# Designing a minibinder for an MmcQ family protein

The target is an MmcQ family protein: MGTLFPASSSAKMNKGEKMFLEHYFDRYTFQPEKGLAYGFEKREAGYAYQCPVLSDTFLLKVSVCDRKISFQVYDQDTGDEYIQIHQEQLQGNFVGQVREACHESLARIRQACFEVEEFLYPQAKRLMAYISLHYQGTIEYLWERSPESGAIRHRDTLKWYGVFMTIDWKKLDAGKSGKIEVLNVKSDQVAHFIQQKGIYPAFHMNKKYWVSIPLDGTIADEELFALVDSSWQLTKKGK

The starting binder is: SRAAERLKEHLRTQGVELSAEEEISLDGALNDDLLDDEVVEEIVEMIAEDHPDVDPDELREVLREVR

The two are predicted to dock like this:
Amino acid sequence: MGTLFPASSSAKMNKGEKMFLEHYFDRYTFQPEKGLAYGFEKREAGYAYQCPVLSDTFLLKVSVCDRKISFQVYDQDTGDEYIQIHQEQLQGNFVGQVREACHESLARIRQACFEVEEFLYPQAKRLMAYISLHYQGTIEYLWERSPESGAIRHRDTLKWYGVFMTIDWKKLDAGKSGKIEVLNVKSDQVAHFIQQKGIYPAFHMNKKYWVSIPLDGTIADEELFALVDSSWQLTKKGK
Amino acid sequence: SRAAERLKEHLRTQGVELSAEEEISLDGALNDDLLDDEVVEEIVEMIAEDHPDVDPDELREVLREVR
């Protein structure tokens, strides 16, 4: 009779550890027809694919459910999940080889089965559709060191009525994490708006005249668009 | 803008490296056609917050020179 504590560590992740490649698919959307052609199988709750990695030593299992991708790596001899791939402090040659093999397989899957999305949040896409339709505006990416940030400018004067940024959520709200797309707009009612949930004192714009709006849907589209319209009017004529 | 380039050059001569985010903020604040006293103070306050060894009166002088 053996005492058995095989650490089935599949569910055990230390708080605060980064998952291996946890953001690798953030700007990508699964295309079912491309996935099926690649070898994904339709399941009750989405799509599934698996392939061997590192000379059949491990099995990479990939699932797509509600347009979200997840993956797990299993040791084919034991059937246990290989959670060491996620343990950032482990940097040996063997773990490195497993990570590289999985990354290569996931890269091929992303290239073949996914399409890039310009925006992380659906509200950002709706915002830019509104601005394009009503003002013929676009995000102009003016900063080499900040390629995910740009200005939204009047076509004639080049005055800014919006500044789009992709930032860490915690820079706007310390209790939050992950990446957030933010629109900064000019306002003549800053003190009023920053008391509302979902509107913040401006991030890296003058807090006296600008507010920051995370594009996570907390502020309804109608209110967001009204703030854009007001900013456009306030910045009209280059003053 | 010309004012933004002039101010960035001044800071560079002082050994100050603006962060990527400060660069956005500076360019945004200097996007106005009018560098009134309120905008000048806004810029000075922003830079002084992250770079306390920079002389705010020198910053004011540079900004008023490009007005």

All structures and binding outcomes here are predicted from models of the binder with its target, rather than measured.

## Helices 2 and 3 against the target's loops

Problem 1. Binder Ala20, in helix 2, rests against target Arg145. Does A20P make the binder bind better?

Solution. No, predicted binding stays about the same, and the starting design remains the parent, the best design so far. Pro20 still meets Arg145, and the loss of binder Glu21's salt bridge to target Lys171 appears to cost little.

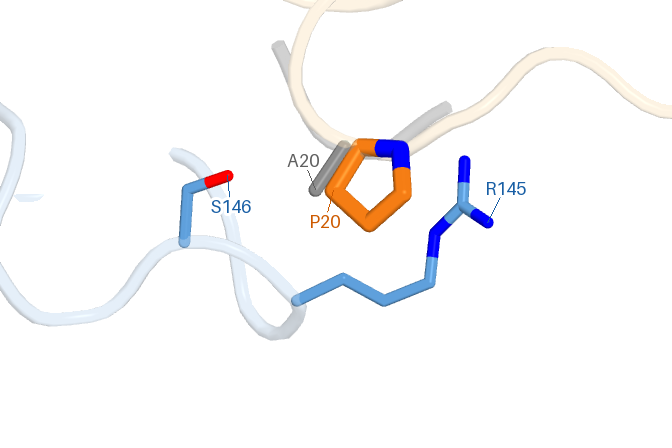
A20P beside target Arg145 and Ser146, with the old side chain gray, the new one orange and target residues blue. The close-ups each come from a single predicted structure, whose polar contacts are dashed; only those that persist from model to model count as bonds in the text.

Problem 2. Binder Glu42, in helix 3, touches and hydrogen-bonds to target Asn206. What does E42D do to binding?

Solution. Nothing notable; modelled binding holds steady, and the parent stays. The shorter aspartate makes no lasting target contact, suggesting that this hydrogen bond is dispensable.

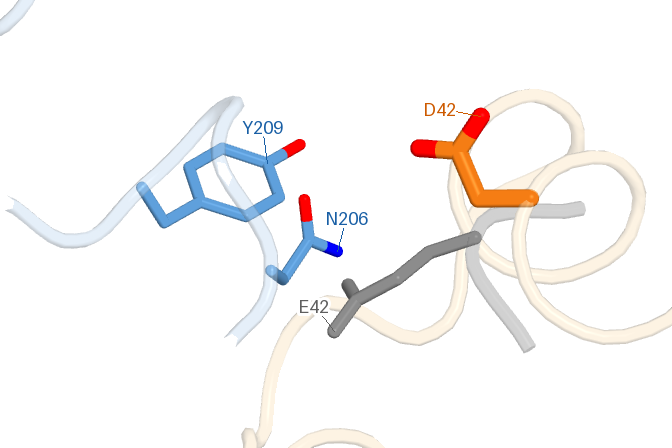
E42D with target Asn206 and Tyr209.

Problem 3. Binder Asp32, in helix 2, forms a salt bridge with target Lys159; Ile43, in helix 3, has no stable target contact. True or false: D32M/I43L changes binding very little.

Solution. False; predicted binding improves, giving a new parent. Met32 and binder Asp36 lie against target Tyr209, while binder Val39 meets target Asn206 and Glu42 hydrogen-bonds to target Lys207's backbone. Leu43 stays off the interface. The added packing may help, but neither mutation is tested alone.

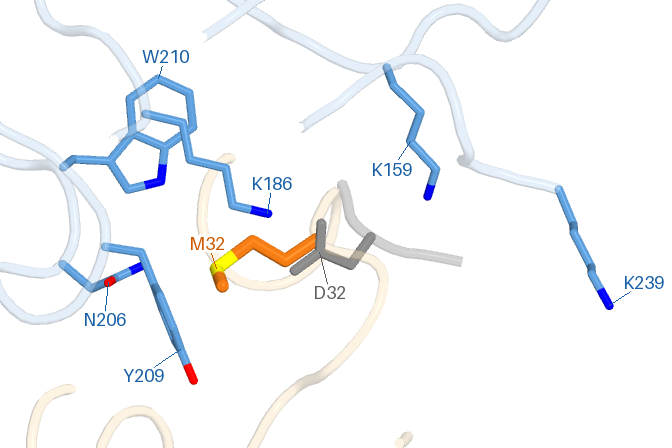
D32M with target Lys159, Lys186, Tyr209 and Trp210.

## Helix 2 and the following loop

Problem 4. Binder Glu21, in helix 2, touches target His204. In the binder's loop, Asp33 pairs with target Lys159 and touches Gly238, while Asp36 pairs with target Lys208 and hydrogen-bonds to Tyr209. Could E21N/D33E/D36L boost binding?

Solution. No, predicted binding falls sharply, and the parent stays. No reliable bound arrangement emerges. Removing negative charges near a lysine-rich surface is one possible cause.

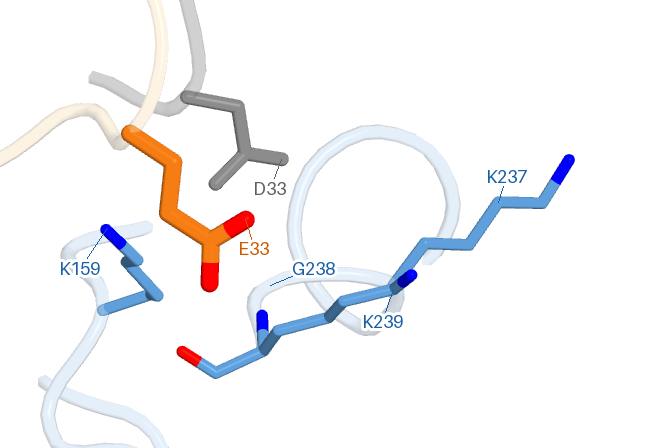
D33E, overlaid on the parent's pose, near target Lys159 and Gly238.

Problem 5. Binder Ser25, in helix 2, hydrogen-bonds to target His204's backbone. Does S25L improve binding?

Solution. No, it is predicted to bind far worse and is dropped. Leu25 contacts target His204 and Met205 but cannot make serine's side-chain hydrogen bond. Salt bridges form to target Arg145 and Lys207, yet binder Met32 and Asp36 both release target Tyr209. The extra bulk may shift how this parent sits.

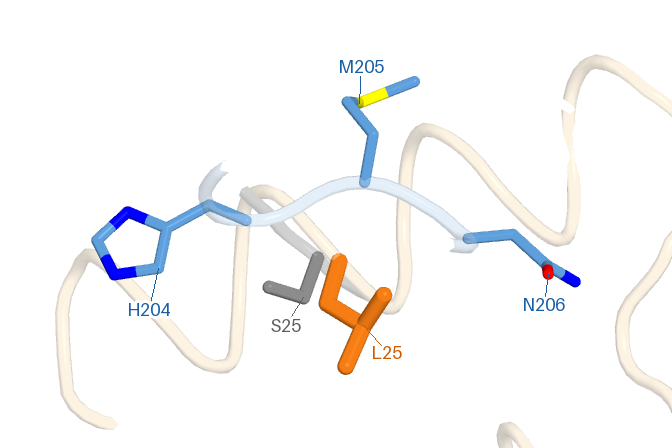
S25L with target His204, Met205 and Asn206.

Problem 6. Binder Asn31, in helix 2, hydrogen-bonds with target Leu158, Lys159 and Trp160. Its neighbors Met32 and Asp33 engage target Tyr209 and Lys159, respectively. What does N31E/M32L/D33E do to binding?

Solution. It greatly weakens predicted binding, so the parent stands. The binder cannot be placed with confidence. Glutamate lacks asparagine's side-chain hydrogen-bond donor, which may matter, though the other mutations could share the blame.

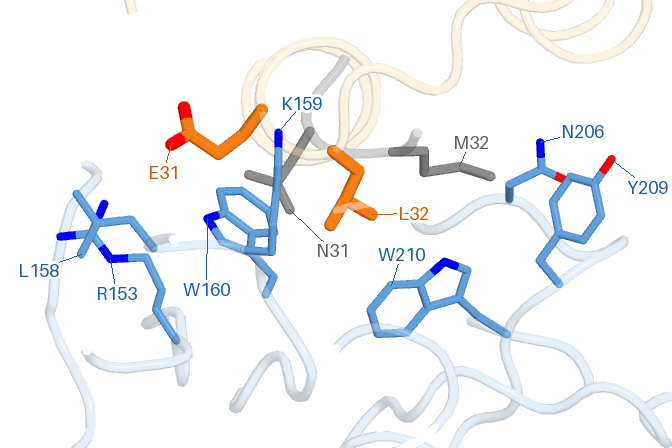
N31E/M32L near target Leu158, Lys159, Trp160 and Tyr209.

Problem 7. Binder Asn31 holds the target's Leu158–Trp160 loop, Asp36 engages target Lys208 and Tyr209, and Glu42 meets target Asn206 and Lys207. True or false: N31G/D36N/E42Y changes binding very little.

Solution. False; computed binding deteriorates, and the parent is kept. Gly31 makes only a backbone hydrogen bond with Trp160, Asn36 disengages, and binder Asp33 loses its salt bridge. Tyr42 lies against target Met205 and Asn206, bonding to the latter's backbone, but the gains apparently fail to offset the lost polar contacts.

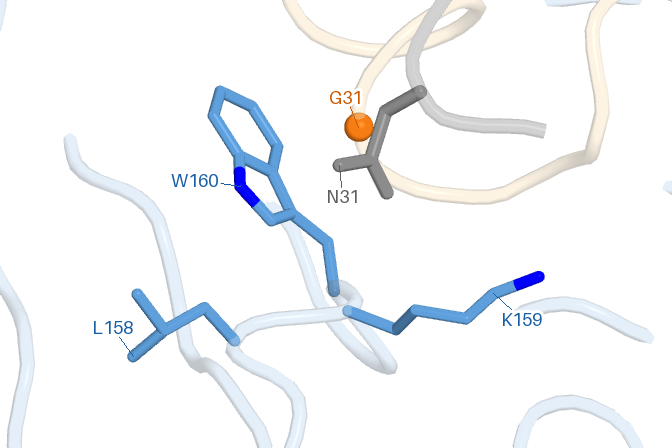
N31G with target Leu158, Lys159 and Trp160.

## The binding face and positions outside it

Problem 8. Binder Ser25 bonds to target His204's backbone; Val66, in helix 4, has no lasting target contact. Could S25L/V66A boost binding?

Solution. No, binding is expected to drop steeply, and neither mutation is kept. Leu25 touches target Met205, Ala66 remains uninvolved, and some packing against target Lys208 and Tyr209 disappears. The resemblance to step 5 suggests that leucine fits this parent poorly.

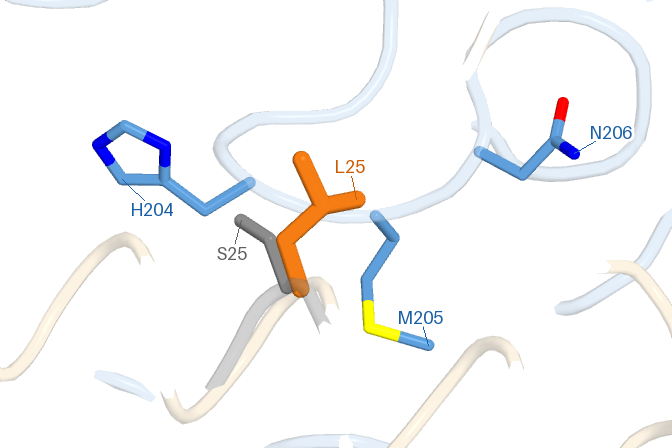
S25L beside target His204, Met205 and Asn206.

Problem 9. Binder Ala48, in helix 3, makes no persistent target contact. Does A48R make the binder bind better?

Solution. No, predicted binding is far worse, and the parent stays. Arg48 does not engage the target either. Packing on target Asn206 and Tyr209 diminishes, although binder Glu42 gains a hydrogen bond to Asn206. The effect seems indirect, and the contacts do not explain its size.

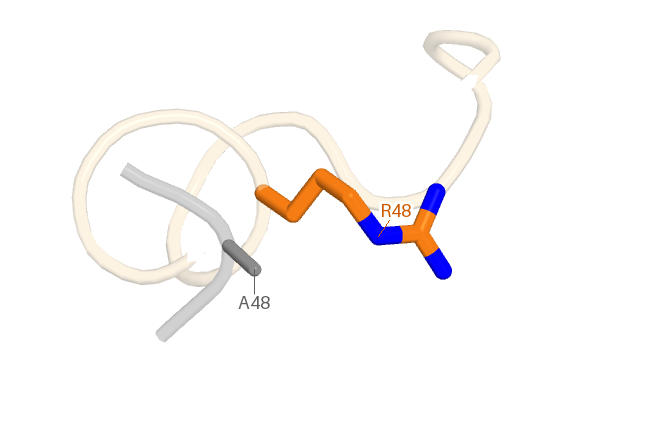
A48R, with no target residue near enough to draw.

Problem 10. In binder helix 2, Ser25 bonds to target His204, Leu30 has no steady target partner, and Met32 touches target Tyr209. What does S25L/L30F/M32D do to binding?

Solution. It strengthens predicted binding, and all three mutations enter the parent. Leu25 contacts target His204 and Met205, while Phe30 stays off the interface. The restored Asp32 now forms a salt bridge with target Lys186 and touches and hydrogen-bonds to Trp210. Binder Ile24 gains target Met165, Leu34 takes over Tyr209, and Asp36 bonds to target Asn206.

Since S25L alone fared badly in the same parent, L30F/M32D accounts for the reversal, perhaps by seating the helix so that leucine fits. Their separate shares are unknown.

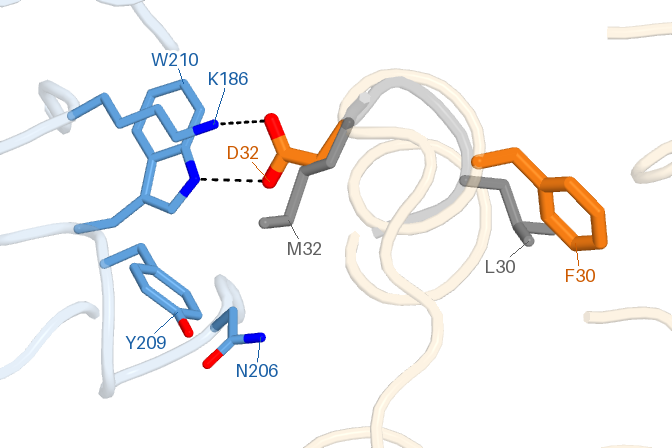
L30F/M32D with target Lys186, Tyr209 and Trp210.

## Around the target's Trp143 and Arg145

Problem 11. Binder Glu21 touches target His204, Ile24 in helix 2 nestles against target Trp143 and Met165, and Leu34 in the loop meets target Tyr209. True or false: E21Y/I24K/L34R changes binding very little.

Solution. False; modelled binding deteriorates severely, and the parent stands. No dependable pose remains. Placing positive charges at two hydrophobic contacts is a plausible cause, though Tyr21 may contribute.

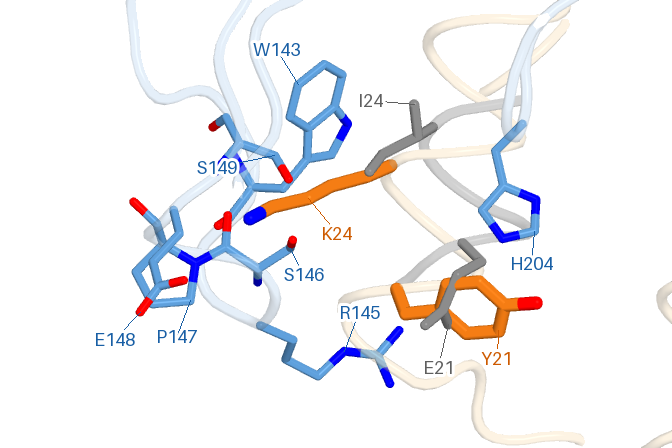
E21Y/I24K, overlaid on the parent's pose, near target Trp143, Arg145 and His204.

Problem 12. Binder Glu17, in a loop, grazes target Arg145. Binder Val40 in helix 3 and His51 in a later loop lack steady target contacts. Could E17D/V40I/H51N boost binding?

Solution. Yes, predicted binding rises, and this becomes the parent. Asp17 forms a salt bridge with Arg145, while Ile40 and Asn51 remain outside the interface. The shorter acid may place its charge better, but effects within the binder cannot be excluded.

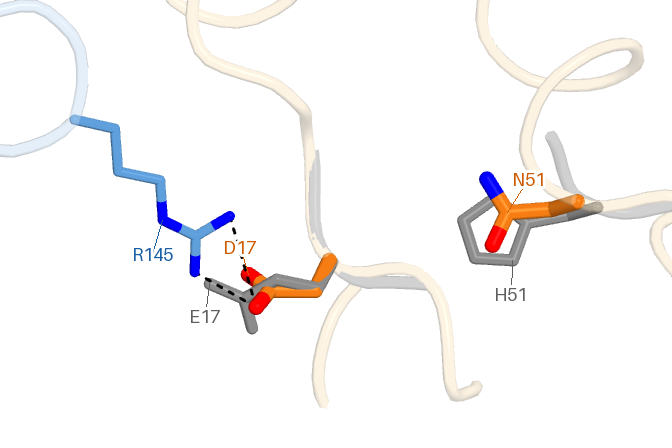
E17D/H51N with target Arg145.

Problem 13. Binder Ala20 lies against target Arg145 and Ser146. Does A20G improve binding?

Solution. Yes, computed binding goes up, and the mutation is carried forward. Gly20 only brushes those residues. Binder Met46 gains contact with target His204, while Asp32 loses its packing against target Trp210. Removing the methyl group may let the binder settle more favorably.

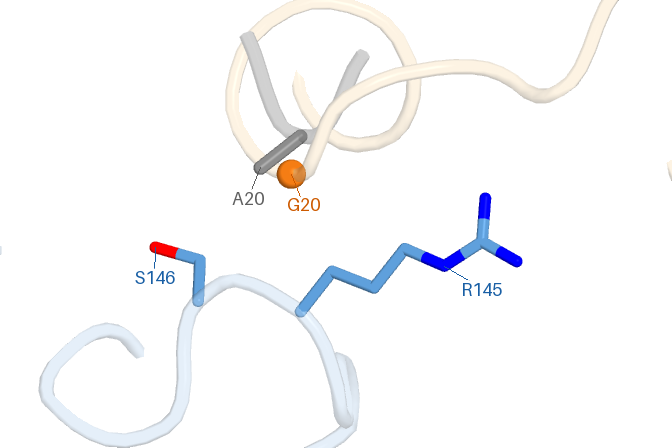
A20G beside target Arg145 and Ser146.

Problem 14. Binder Ile24 contacts target Trp143 and Met165, Asp32 bonds with target Lys186 and Trp210, and Val39 in helix 3 touches target Asn206. What does I24Y/D32Y/V39Q do to binding?

Solution. It weakens predicted binding drastically and is discarded. The model finds no convincing placement. Crowding by larger side chains or loss of Asp32's charge could be responsible.

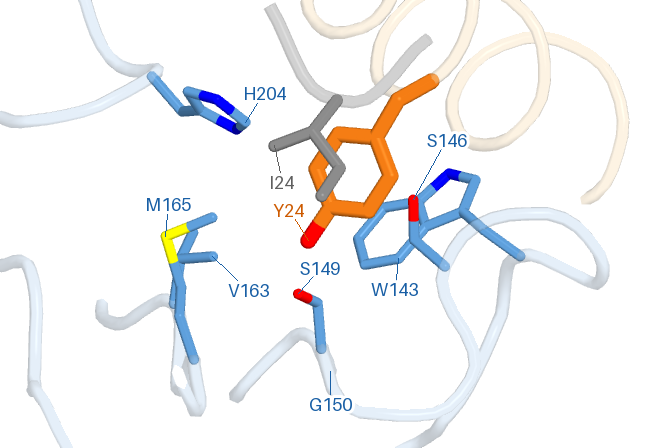
I24Y among target Trp143, Val163 and Met165.

Problem 15. Binder Gly20 skims target Arg145 and Ser146. True or false: compared with the parent, G20N changes binding very little.

Solution. False; predicted binding deteriorates, so glycine stays. Asn20 presses against both residues and hydrogen-bonds to Arg145's backbone, and contacts form elsewhere with target Leu158 and Trp210. These gains do not explain the decline. Taken with alanine and proline, the result suggests that side-chain contact here offers little.

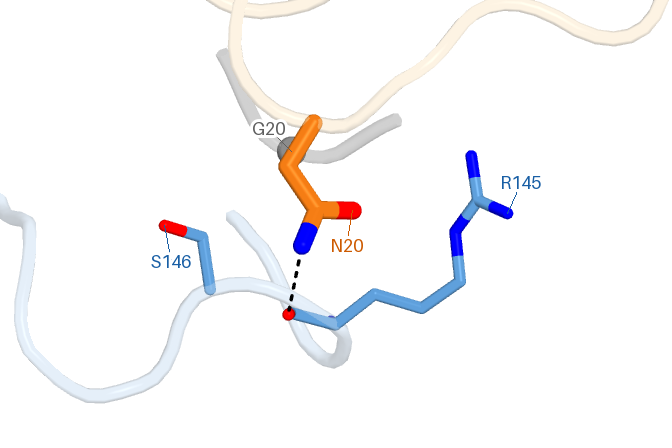
G20N beside target Arg145 and Ser146.

## Along the face of helix 2

Problem 16. Binder Glu21 touches target His204, Gly28 in helix 2 lightly meets target Trp160 and Met205, and Val39 contacts target Asn206. Could E21Q/G28I/V39H boost binding?

Solution. No, a large loss is predicted, and the parent is retained. Gln21 hydrogen-bonds to His204, Ile28 presses on Trp160 and Met205, and His39 keeps Asn206. However, binder Glu23, Asp33 and Leu34 lose contacts with target Trp143, Lys159 and Tyr209, respectively. Ile28 might wedge the surfaces apart, although its effect is not isolated.

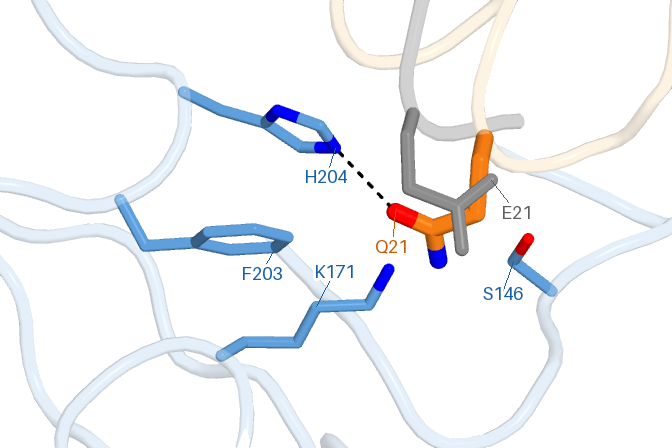
E21Q with target Lys171, Phe203 and His204.

Problem 17. Binder Asp17 now rests against target Arg145, Ile24 meets target Trp143 and Met165, and Asp32 bonds with target Lys186 and Trp210. Does D17Y/I24R/D32M improve binding?

Solution. No, modelled binding is far worse, and the parent stays. The binder's position becomes uncertain. Removing two acids near basic residues and putting arginine on a hydrophobic patch could both hurt.

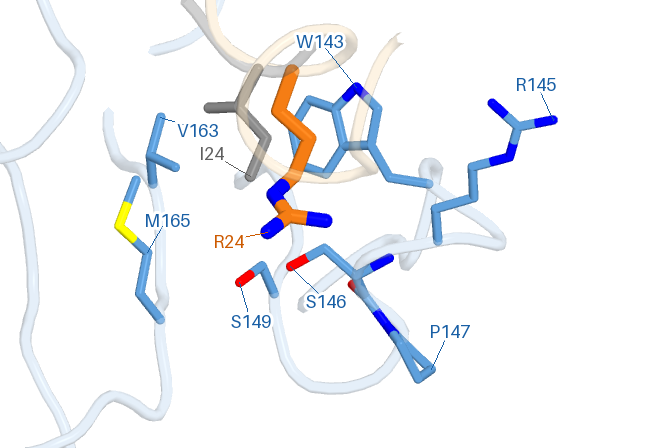
I24R, overlaid on the parent's pose, near target Trp143, Val163 and Met165.

## The whole interface

The best design comes from step 13 and is predicted to bind far better than the start. It carries E17D/A20G/S25L/L30F/V40I/I43L/H51N.

Its sequence is: SRAAERLKEHLRTQGVDLSGEEEILLDGAFNDDLLDDEVIEELVEMIAEDNPDVDPDELREVLREVR

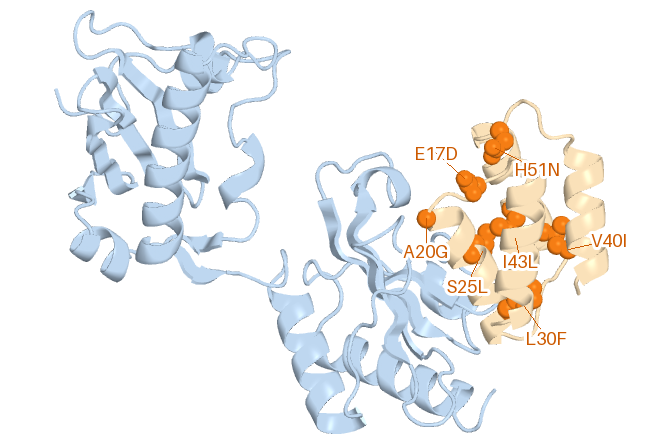
The final complex, with the target pale blue, the binder pale orange and side chains that differ from the start as orange spheres.

The predictions favor a hydrophobic center on binder helix 2: Ile24 against target Trp143 and Met165, and Leu25 against target His204 and Met205. Leu25 is favored only alongside Phe30 and Asp32. Glycine does best at position 20, and a small residue probably suits position 28.

Around this center, they favor binder Asn31 hydrogen-bonding to the target's Lys159–Trp160 loop, and acids facing basic residues: binder Asp17, Asp32, Asp33, Asp36 and Glu42 meet target Arg145, Lys186, Lys159, Lys208 and Lys207, respectively. Not every acid is essential, since an earlier parent improved while carrying Met32. Binder Leu34, Val39 and Met46 add nonpolar packing against target Tyr209, Asn206 and His204.

The predictions argue against Asn20 and Arg48 in the binder. Less directly, because these mutations came in groups, they disfavor a basic residue or tyrosine at position 24 and replacing Glu21, Asn31, Asp36 or Val39.